Fitting a minibinder to an HNH domain-containing protein

An arginine stood in a loop of the target, just past a short run of strand bearing a phenylalanine and a leucine. It offered a partner a positive charge, a long stem to lean against and a backbone open to hydrogen bonding. The target was an HNH domain-containing protein from Aerococcaceae, possibly a single domain of it, and the binder was a 67-residue minibinder with two helices and a tail. All structures and effects on binding described here were computed, not measured.

Target sequence: MKYSNPYYRKIKNTYPLLVSCQHCKQAIALYQKGGRGNLIKLQVPRIIEAEFDLTNLANALLCPNCQQQLGSLADYRGNPTYFLLRGMTHSKRIR

Starting binder: SEEEEAFYRELRLLKARIIRAGRAVAADPDSAALQAEYRRVVREYARLIEEWERRNGVDPSGRNLQQ

Modelled complex:
Amino acid sequence: MKYSNPYYRKIKNTYPLLVSCQHCKQAIALYQKGGRGNLIKLQVPRIIEAEFDLTNLANALLCPNCQQQLGSLADYRGNPTYFLLRGMTHSKRIR
Amino acid sequence: SEEEEAFYRELRLLKARIIRAGRAVAADPDSAALQAEYRRVVREYARLIEEWERRNGVDPSGRNLQQ
């Protein structure tokens, strides 16, 4: 992907997901997801690499291909986090 | 479940409000009031997710492996 997270570190008990735009299938991020259930947020420190700028975080996460809003930036326990808008992304586990 | 359906229904409603608020900010980017409204709706969305995660995402050992 276009941007690597320079502060990336492997986190125990997480598994990698490829996150894509639901509308146009554009790859958005490779993410270390923890816990059960559907993906609901992207904690920026857990992003491995992305197709959007990780050093200047926009308030709205827009798909770089189709410009649909996929998420919104807010604080989550002290970390910058994109809370995903329901139904705007697809994720698939990568071994 | 009815509780899960209500949660996703509320997320969908807040999603629509976020999209409208974001478009309003894009049309008038110097408006502090529109920026505050956008942030307020985003916080509501985030809080709803956090509350759902707290009630439903904790494993039997009591540890929440935050997504």

That arginine was Arg86. The binder's first helix met it and the neighboring Leu85 and Met88 through Tyr8, Lys15 and Ile18. The second helix laid Tyr45, Ala46 and Ile49 against the target's Phe83, and the tail reached the target's Tyr31 and Arg46. Each trial edited the best design so far, called the template, and was ranked against it.

Trial 1 changed Glu53 to Phe in the second helix, and the variant ranked far worse. The glutamate had formed a salt bridge with the target's Lys41 and a hydrogen bond with its Tyr76. A phenyl ring could supply neither, which probably explained why no reliable binding arrangement emerged. The starting design remained the template.

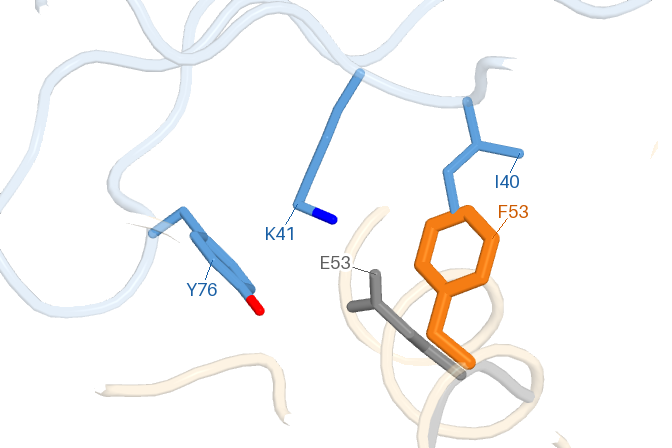
Glu53 to Phe, overlaid on the template's pose, with the old side chain in gray, the new one in orange and the target's Ile40, Lys41 and Tyr76 in blue. Dashes in these pictures mark polar contacts in a single prediction; the discussion ignores those that don't recur across predictions.

Trial 2, Lys15 to Thr in the first helix, ranked better and became the template. Threonine kept the lysine's contact with the target's Leu85 and its hydrogen bond to the Arg86 backbone, but no longer reached Met88. The binder's Ile19 now touched Met88, and its Arg12 settled against Arg86 despite their like charges. A shorter, neutral hydrogen-bond donor may have let the helix sit more snugly beside this positively charged loop.

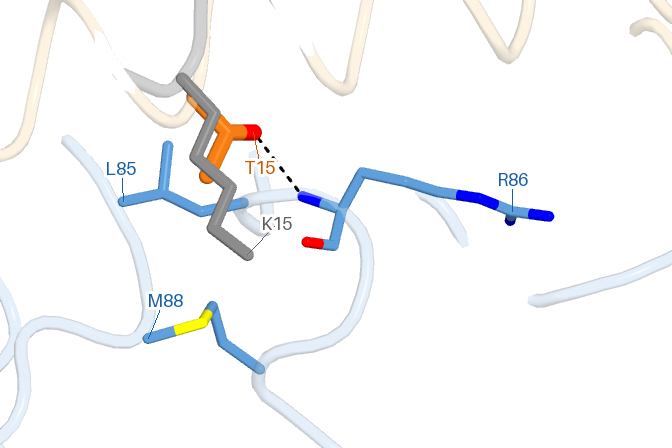
Lys15 to Thr, with the target's Leu85, Arg86 and Met88.

In trial 3, Leu11 to Ile ranked far worse and was discarded. Both side chains lay against the target's Arg86, but in the variant the binder's Thr15 lost its hydrogen bond to that residue's backbone, Arg12 lost its contact with Arg86, and Ile19 left Met88. Isoleucine branches closer to the main chain than leucine does, and that difference in shape may have disturbed the seating of the first helix.

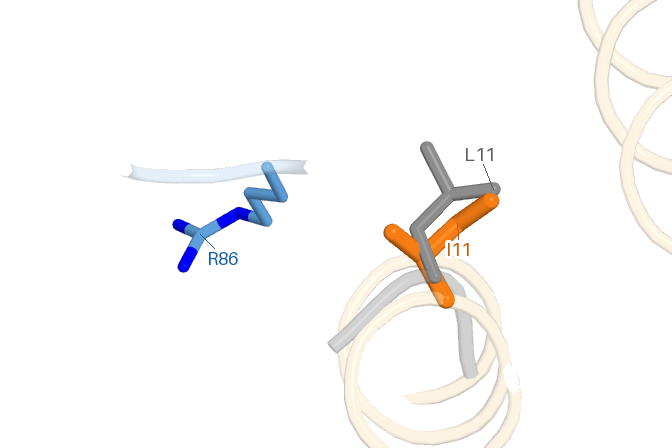
Leu11 to Ile, beside the target's Arg86.

Trial 4 combined Ile49 to Val with Gln67 to Asn. The pair ranked better, and both edits entered the template. In the second helix, valine covered the target's Ile40 and Phe83 as isoleucine had. At the tip of the tail, asparagine kept the glutamine's hydrogen bonds to the target's Tyr31 and Arg46 and to the backbone of Asn38 and Ile40. It gave up Gln43 and Lys33 but added bonds to the backbone of Gly34 and Lys41. The main chain of the binder's Leu65 also gained a bond to Arg46, and that of Gln66 bonded to Lys41 and Gln43. The shorter amide may have drawn the tail in, although neither edit was tested alone.

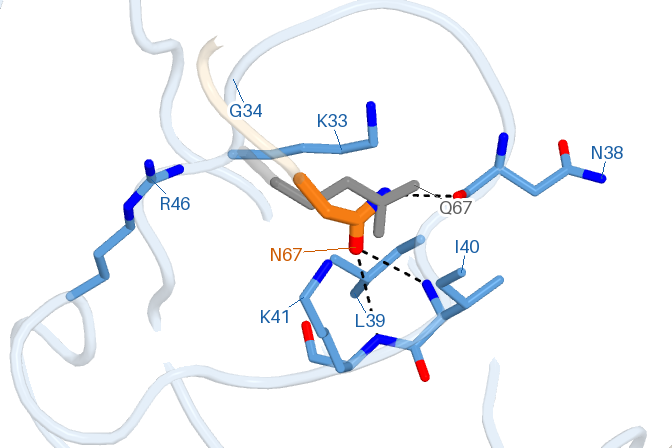
Gln67 to Asn, among the target's Lys33, Gly34, Asn38, Leu39, Ile40, Lys41 and Arg46.

Ala46 to Val and Asp59 to Leu, in trial 5, left the ranking about level and were not kept. Valine rested on the target's Phe83 just as alanine had, and position 59 in the tail found no lasting partner in either form. The binder's Glu50, Glu53 and Leu65 each lost a contact, so any benefit from the added bulk may have been offset nearby.

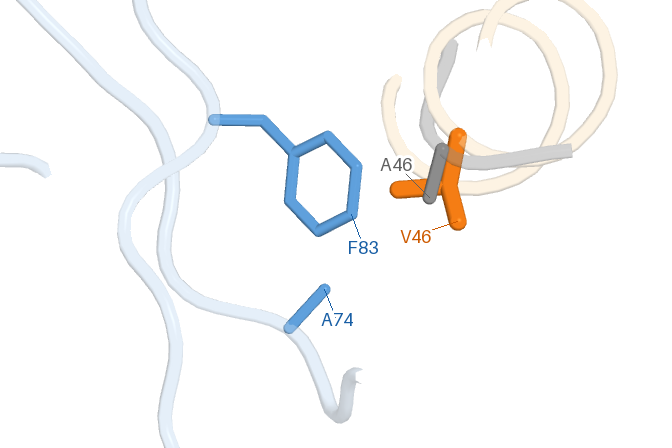
Ala46 to Val, with the target's Ala74 and Phe83.

Trial 6 made the edits Glu53 to Asn and Arg63 to Gln, and this design ranked far worse. It could not be placed on the target with confidence and was dropped. The tail's Arg63 had only leaned on the target's Asn13, whereas Glu53 had engaged Ile40, Lys41 and Tyr76. Asparagine is polar but shorter and uncharged, so the missing salt bridge was the likelier cause, in keeping with trial 1.

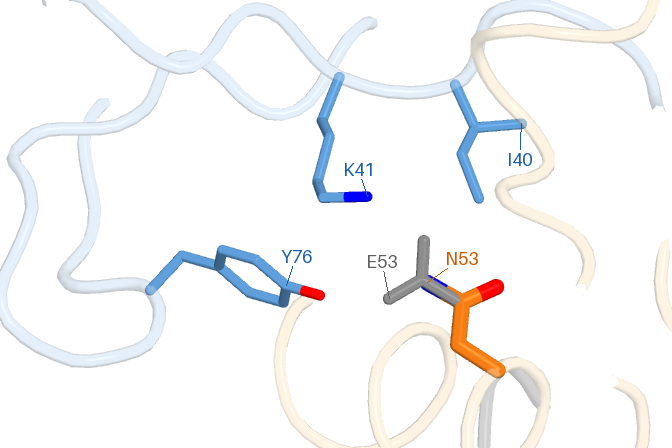
Glu53 to Asn, superimposed on the template's pose, near the target's Ile40, Lys41 and Tyr76.

With Ile19 to Gln and Gln66 to Ala, trial 7 ranked about the same, and the template stood. In the first helix, the new glutamine kept the contact with the target's Met88, touched Leu85 and bonded to the backbone of Gln69. In the tail, alanine still lay against the target's Tyr76 but could not hydrogen-bond to it, and its main chain exchanged Lys41 and Gln43 for Arg46. The contacts were rearranged with no evident net gain.

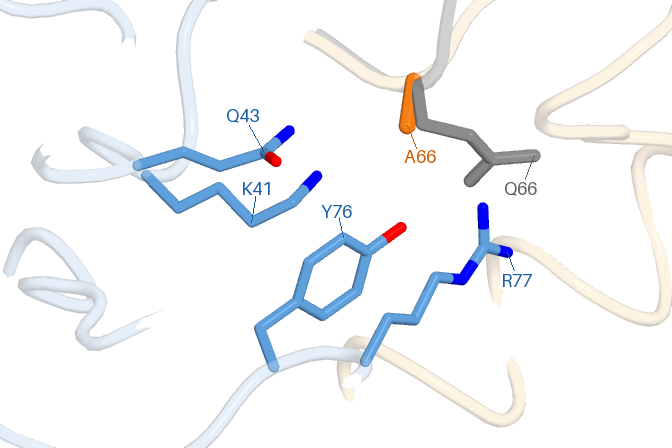
Gln66 to Ala, with the target's Lys41, Gln43, Tyr76 and Arg77.

Trial 8 paired Ile19 to Gln with Arg20 to Ala and made no real difference to the ranking, so neither was adopted. The glutamine again bonded to the target's Gln69 backbone, this time touching Leu85 in place of Met88. Position 20 had no consistent contact before or after, which suggested that its charge mattered little.

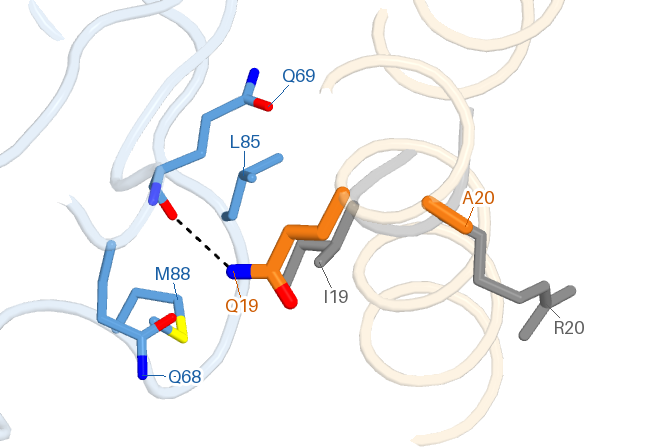
Ile19 to Gln and Arg20 to Ala, with the target's Gln68, Gln69, Leu85 and Met88.

In trial 9, Pro60 to Thr with Gln66 to Ala ranked on a par with the template, which stayed in place. Threonine lost the proline's contact with the target's Arg36. Alanine only grazed its surroundings, without the glutamine's bonds to Lys41, Gln43 and Tyr76. These tail contacts therefore seemed to contribute little to predicted binding.

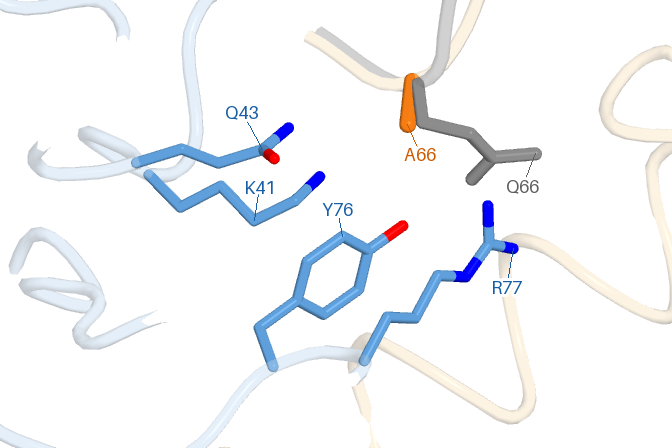
Gln66 to Ala, near the target's Lys41, Gln43, Tyr76 and Arg77.

Trial 10 made the single edit Ile19 to Gln, which ranked about the same and was set aside. The side chain once more traded the target's Met88 for Leu85 and a bond to the Gln69 backbone, while the binder's Gln66 lost its bond to Gln43. The new hydrogen bond may merely have repaid the cost of removing water from an amide and giving up a nonpolar contact.

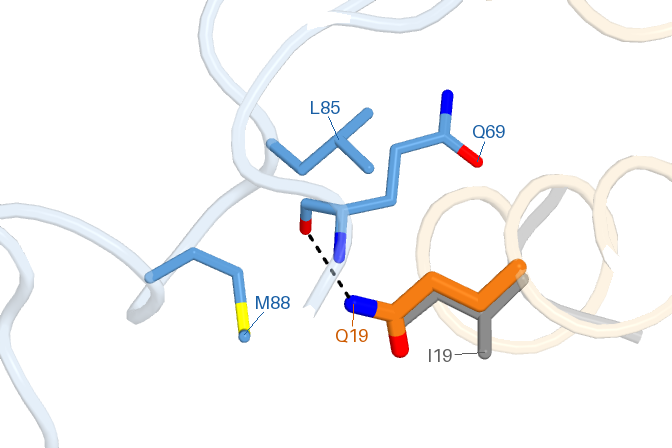
Ile19 to Gln, with the target's Gln69, Leu85 and Met88.

Glu50 to Asp and Glu53 to Lys, in trial 11, ranked far worse and were rejected. The binder took up a different pose, in which neither new residue held on to the target. Glu50 had rested on the target's Tyr76, and Glu53 had paired with its Lys41. In the old pose, a lysine at 53 would have faced another positive charge, a plausible reason for the move, though the shortening at 50 could have contributed.

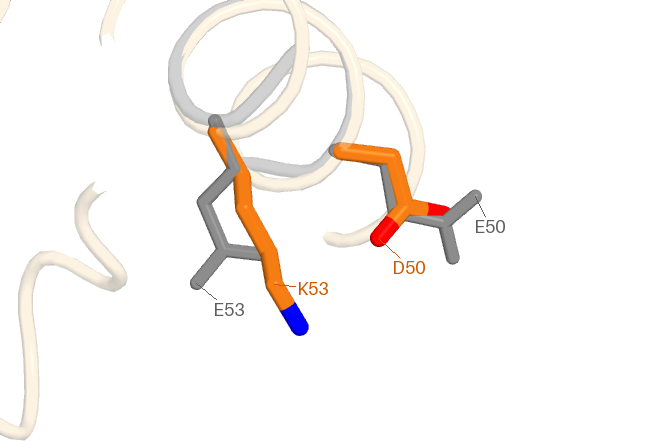
Glu53 to Lys and Glu50 to Asp, with the old binder laid onto the new pose and no target residue near enough to draw.

Trial 12 changed Arg12 to Ser and Asp59 to Leu; the ranking barely moved, and the template was retained. Serine scarcely reached the target's Arg86, and leucine only brushed its Arg77. Removing the binder's arginine took away both an expected repulsion and a packing contact, and the two effects may have cancelled.

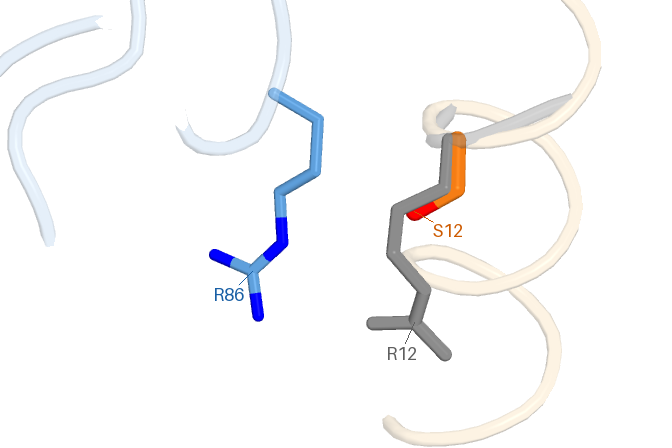
Arg12 to Ser, beside the target's Arg86.

Trial 13, Arg63 to Pro with Asn67 to Gly, also ranked about even and was not carried forward. Proline lost the contact with the target's Asn13. Glycine kept main-chain bonds to Tyr31 and Gly34 but lost the bond to Arg46 and the asparagine's hold on residues 38 to 41. Meanwhile, the main chain of the binder's Pro60 and Gly62 found the target's Arg77. The tail apparently had another way to attach, so the asparagine side chain was not indispensable.

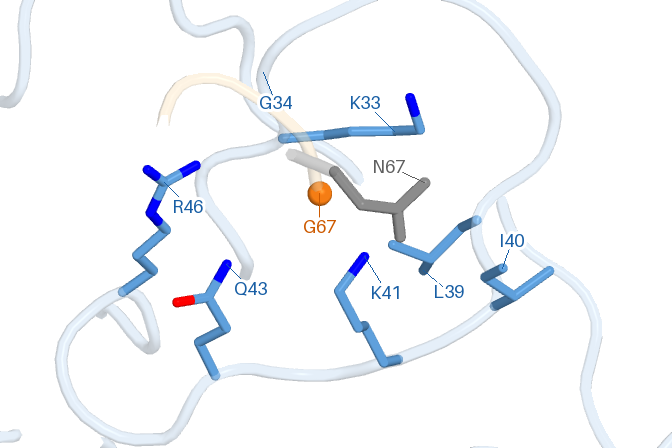
Asn67 to Gly, among the target's Lys33, Gly34, Leu39, Ile40, Lys41, Gln43 and Arg46.

Trial 14 applied Leu11 to Ile to the current template. It ranked far worse and was discarded. Isoleucine still touched the target's Arg86, and the only other difference was an added main-chain bond from the binder's Asn67 to the target's Gln43. The contacts did not explain the result. The agreement with trial 3 pointed to side-chain shape, or perhaps isoleucine's weaker preference for helices.

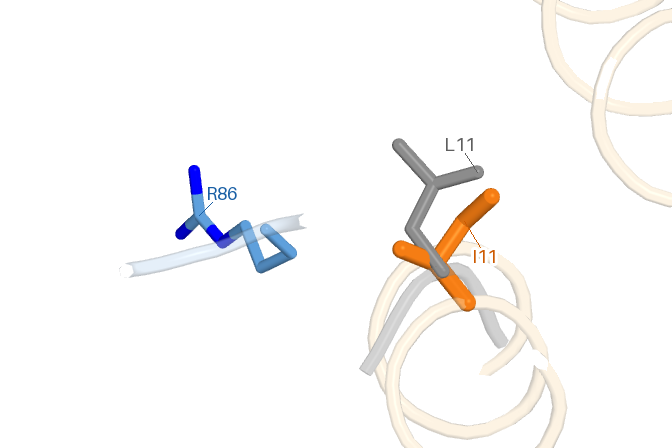
Leu11 to Ile, next to the target's Arg86.

In trial 15, Gly22 to Pro and Asn67 to Leu ranked far worse and were not kept. No dependable complex was predicted. The glycine had only skimmed the target's Gln69, but a proline there was liable to kink the first helix. Leucine put a nonpolar group where asparagine had bonded to the target's backbone. Either edit could have been responsible, though the tolerance of glycine at 67 argued against lost hydrogen bonds as the sole cause.

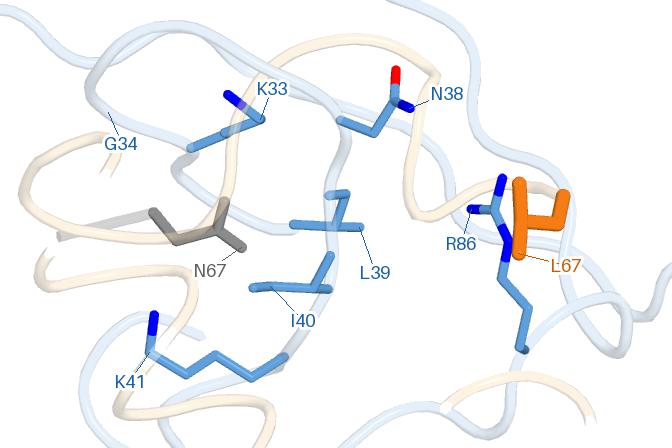
Asn67 to Leu, overlaid on the template's pose, with the target's Lys33, Gly34, Asn38, Leu39, Ile40, Lys41 and Arg86.

Trial 16 introduced Pro60 to Gly and Leu65 to Ala, which ranked much like the template and did not replace it. Glycine let go of the target's Arg36. Alanine lost the leucine's contacts with Asn13, Gly34 and Arg46 but formed a main-chain bond with Gly35. Again the tail seemed able to make up for smaller side chains through its backbone.

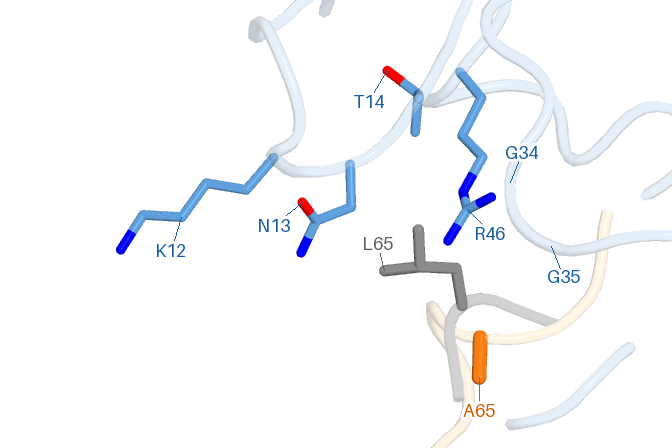
Leu65 to Ala, with the target's Lys12, Asn13, Thr14, Gly34, Gly35 and Arg46.

Tyr8 to Phe and Thr15 to Leu, in trial 17, ranked far worse and were dropped. The model gave no trustworthy placement for this binder. Tyr8 had lain against the target's Arg86 and bonded to Asn38, while Thr15 had bonded to the Arg86 backbone. Each edit removed a hydroxyl group from the first helix, and leucine also added bulk, but their effects could not be separated.

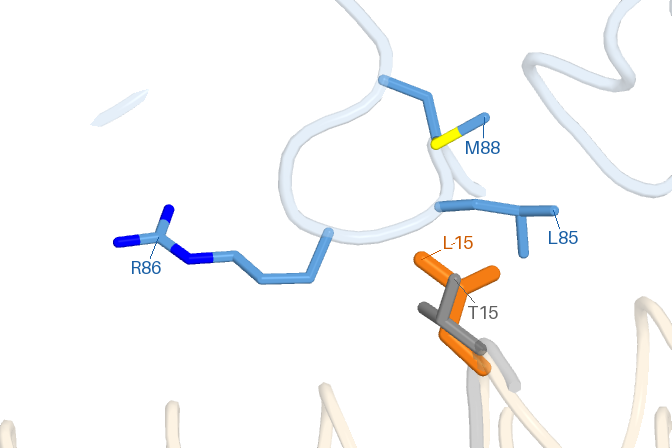
Thr15 to Leu, superimposed on the template's pose, with the target's Leu85, Arg86 and Met88.

The best design overall was the template from trial 4, carrying Lys15 to Thr, Ile49 to Val and Gln67 to Asn. It ranked far better than the starting design, and its interface was predicted with confidence.

Final binder: SEEEEAFYRELRLLTARIIRAGRAVAADPDSAALQAEYRRVVREYARLVEEWERRNGVDPSGRNLQN

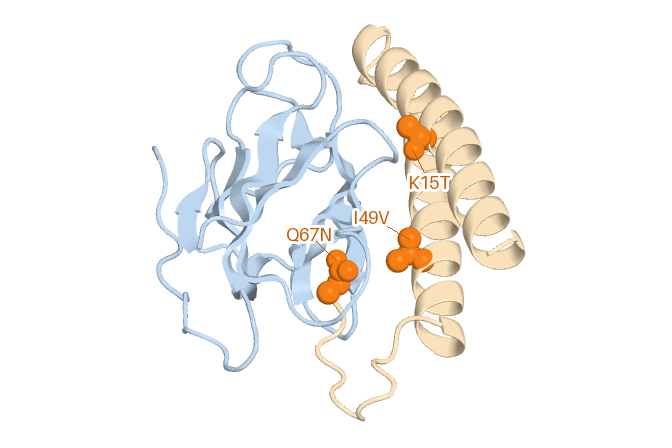
The whole final complex, with the target in pale blue, the binder in pale orange and the side chains that differ from the start as orange spheres.

The predictions favored a binder that fitted closely around the target's Arg86, with leucine at position 11, a small hydrogen-bond donor such as threonine at 15 and, less certainly, tyrosine at 8. On the second helix they favored glutamate at 53, facing the target's Lys41 and Tyr76. Between these anchors, the binder's Tyr45 and Ile18, neither of which was varied, joined modest nonpolar residues at 46 and 49 to cover the target's Phe83 to Leu85. Asparagine suited position 67 but was not essential, and positions 12, 19, 20, 59, 60, 63, 65 and 66 each accepted a change with little effect.

The predictions argued most directly against isoleucine at 11 and against giving up the acid at 53. They also disfavored stripping the hydroxyl groups from 8 and 15 together, and combining a proline in the first helix with leucine at the tip of the tail.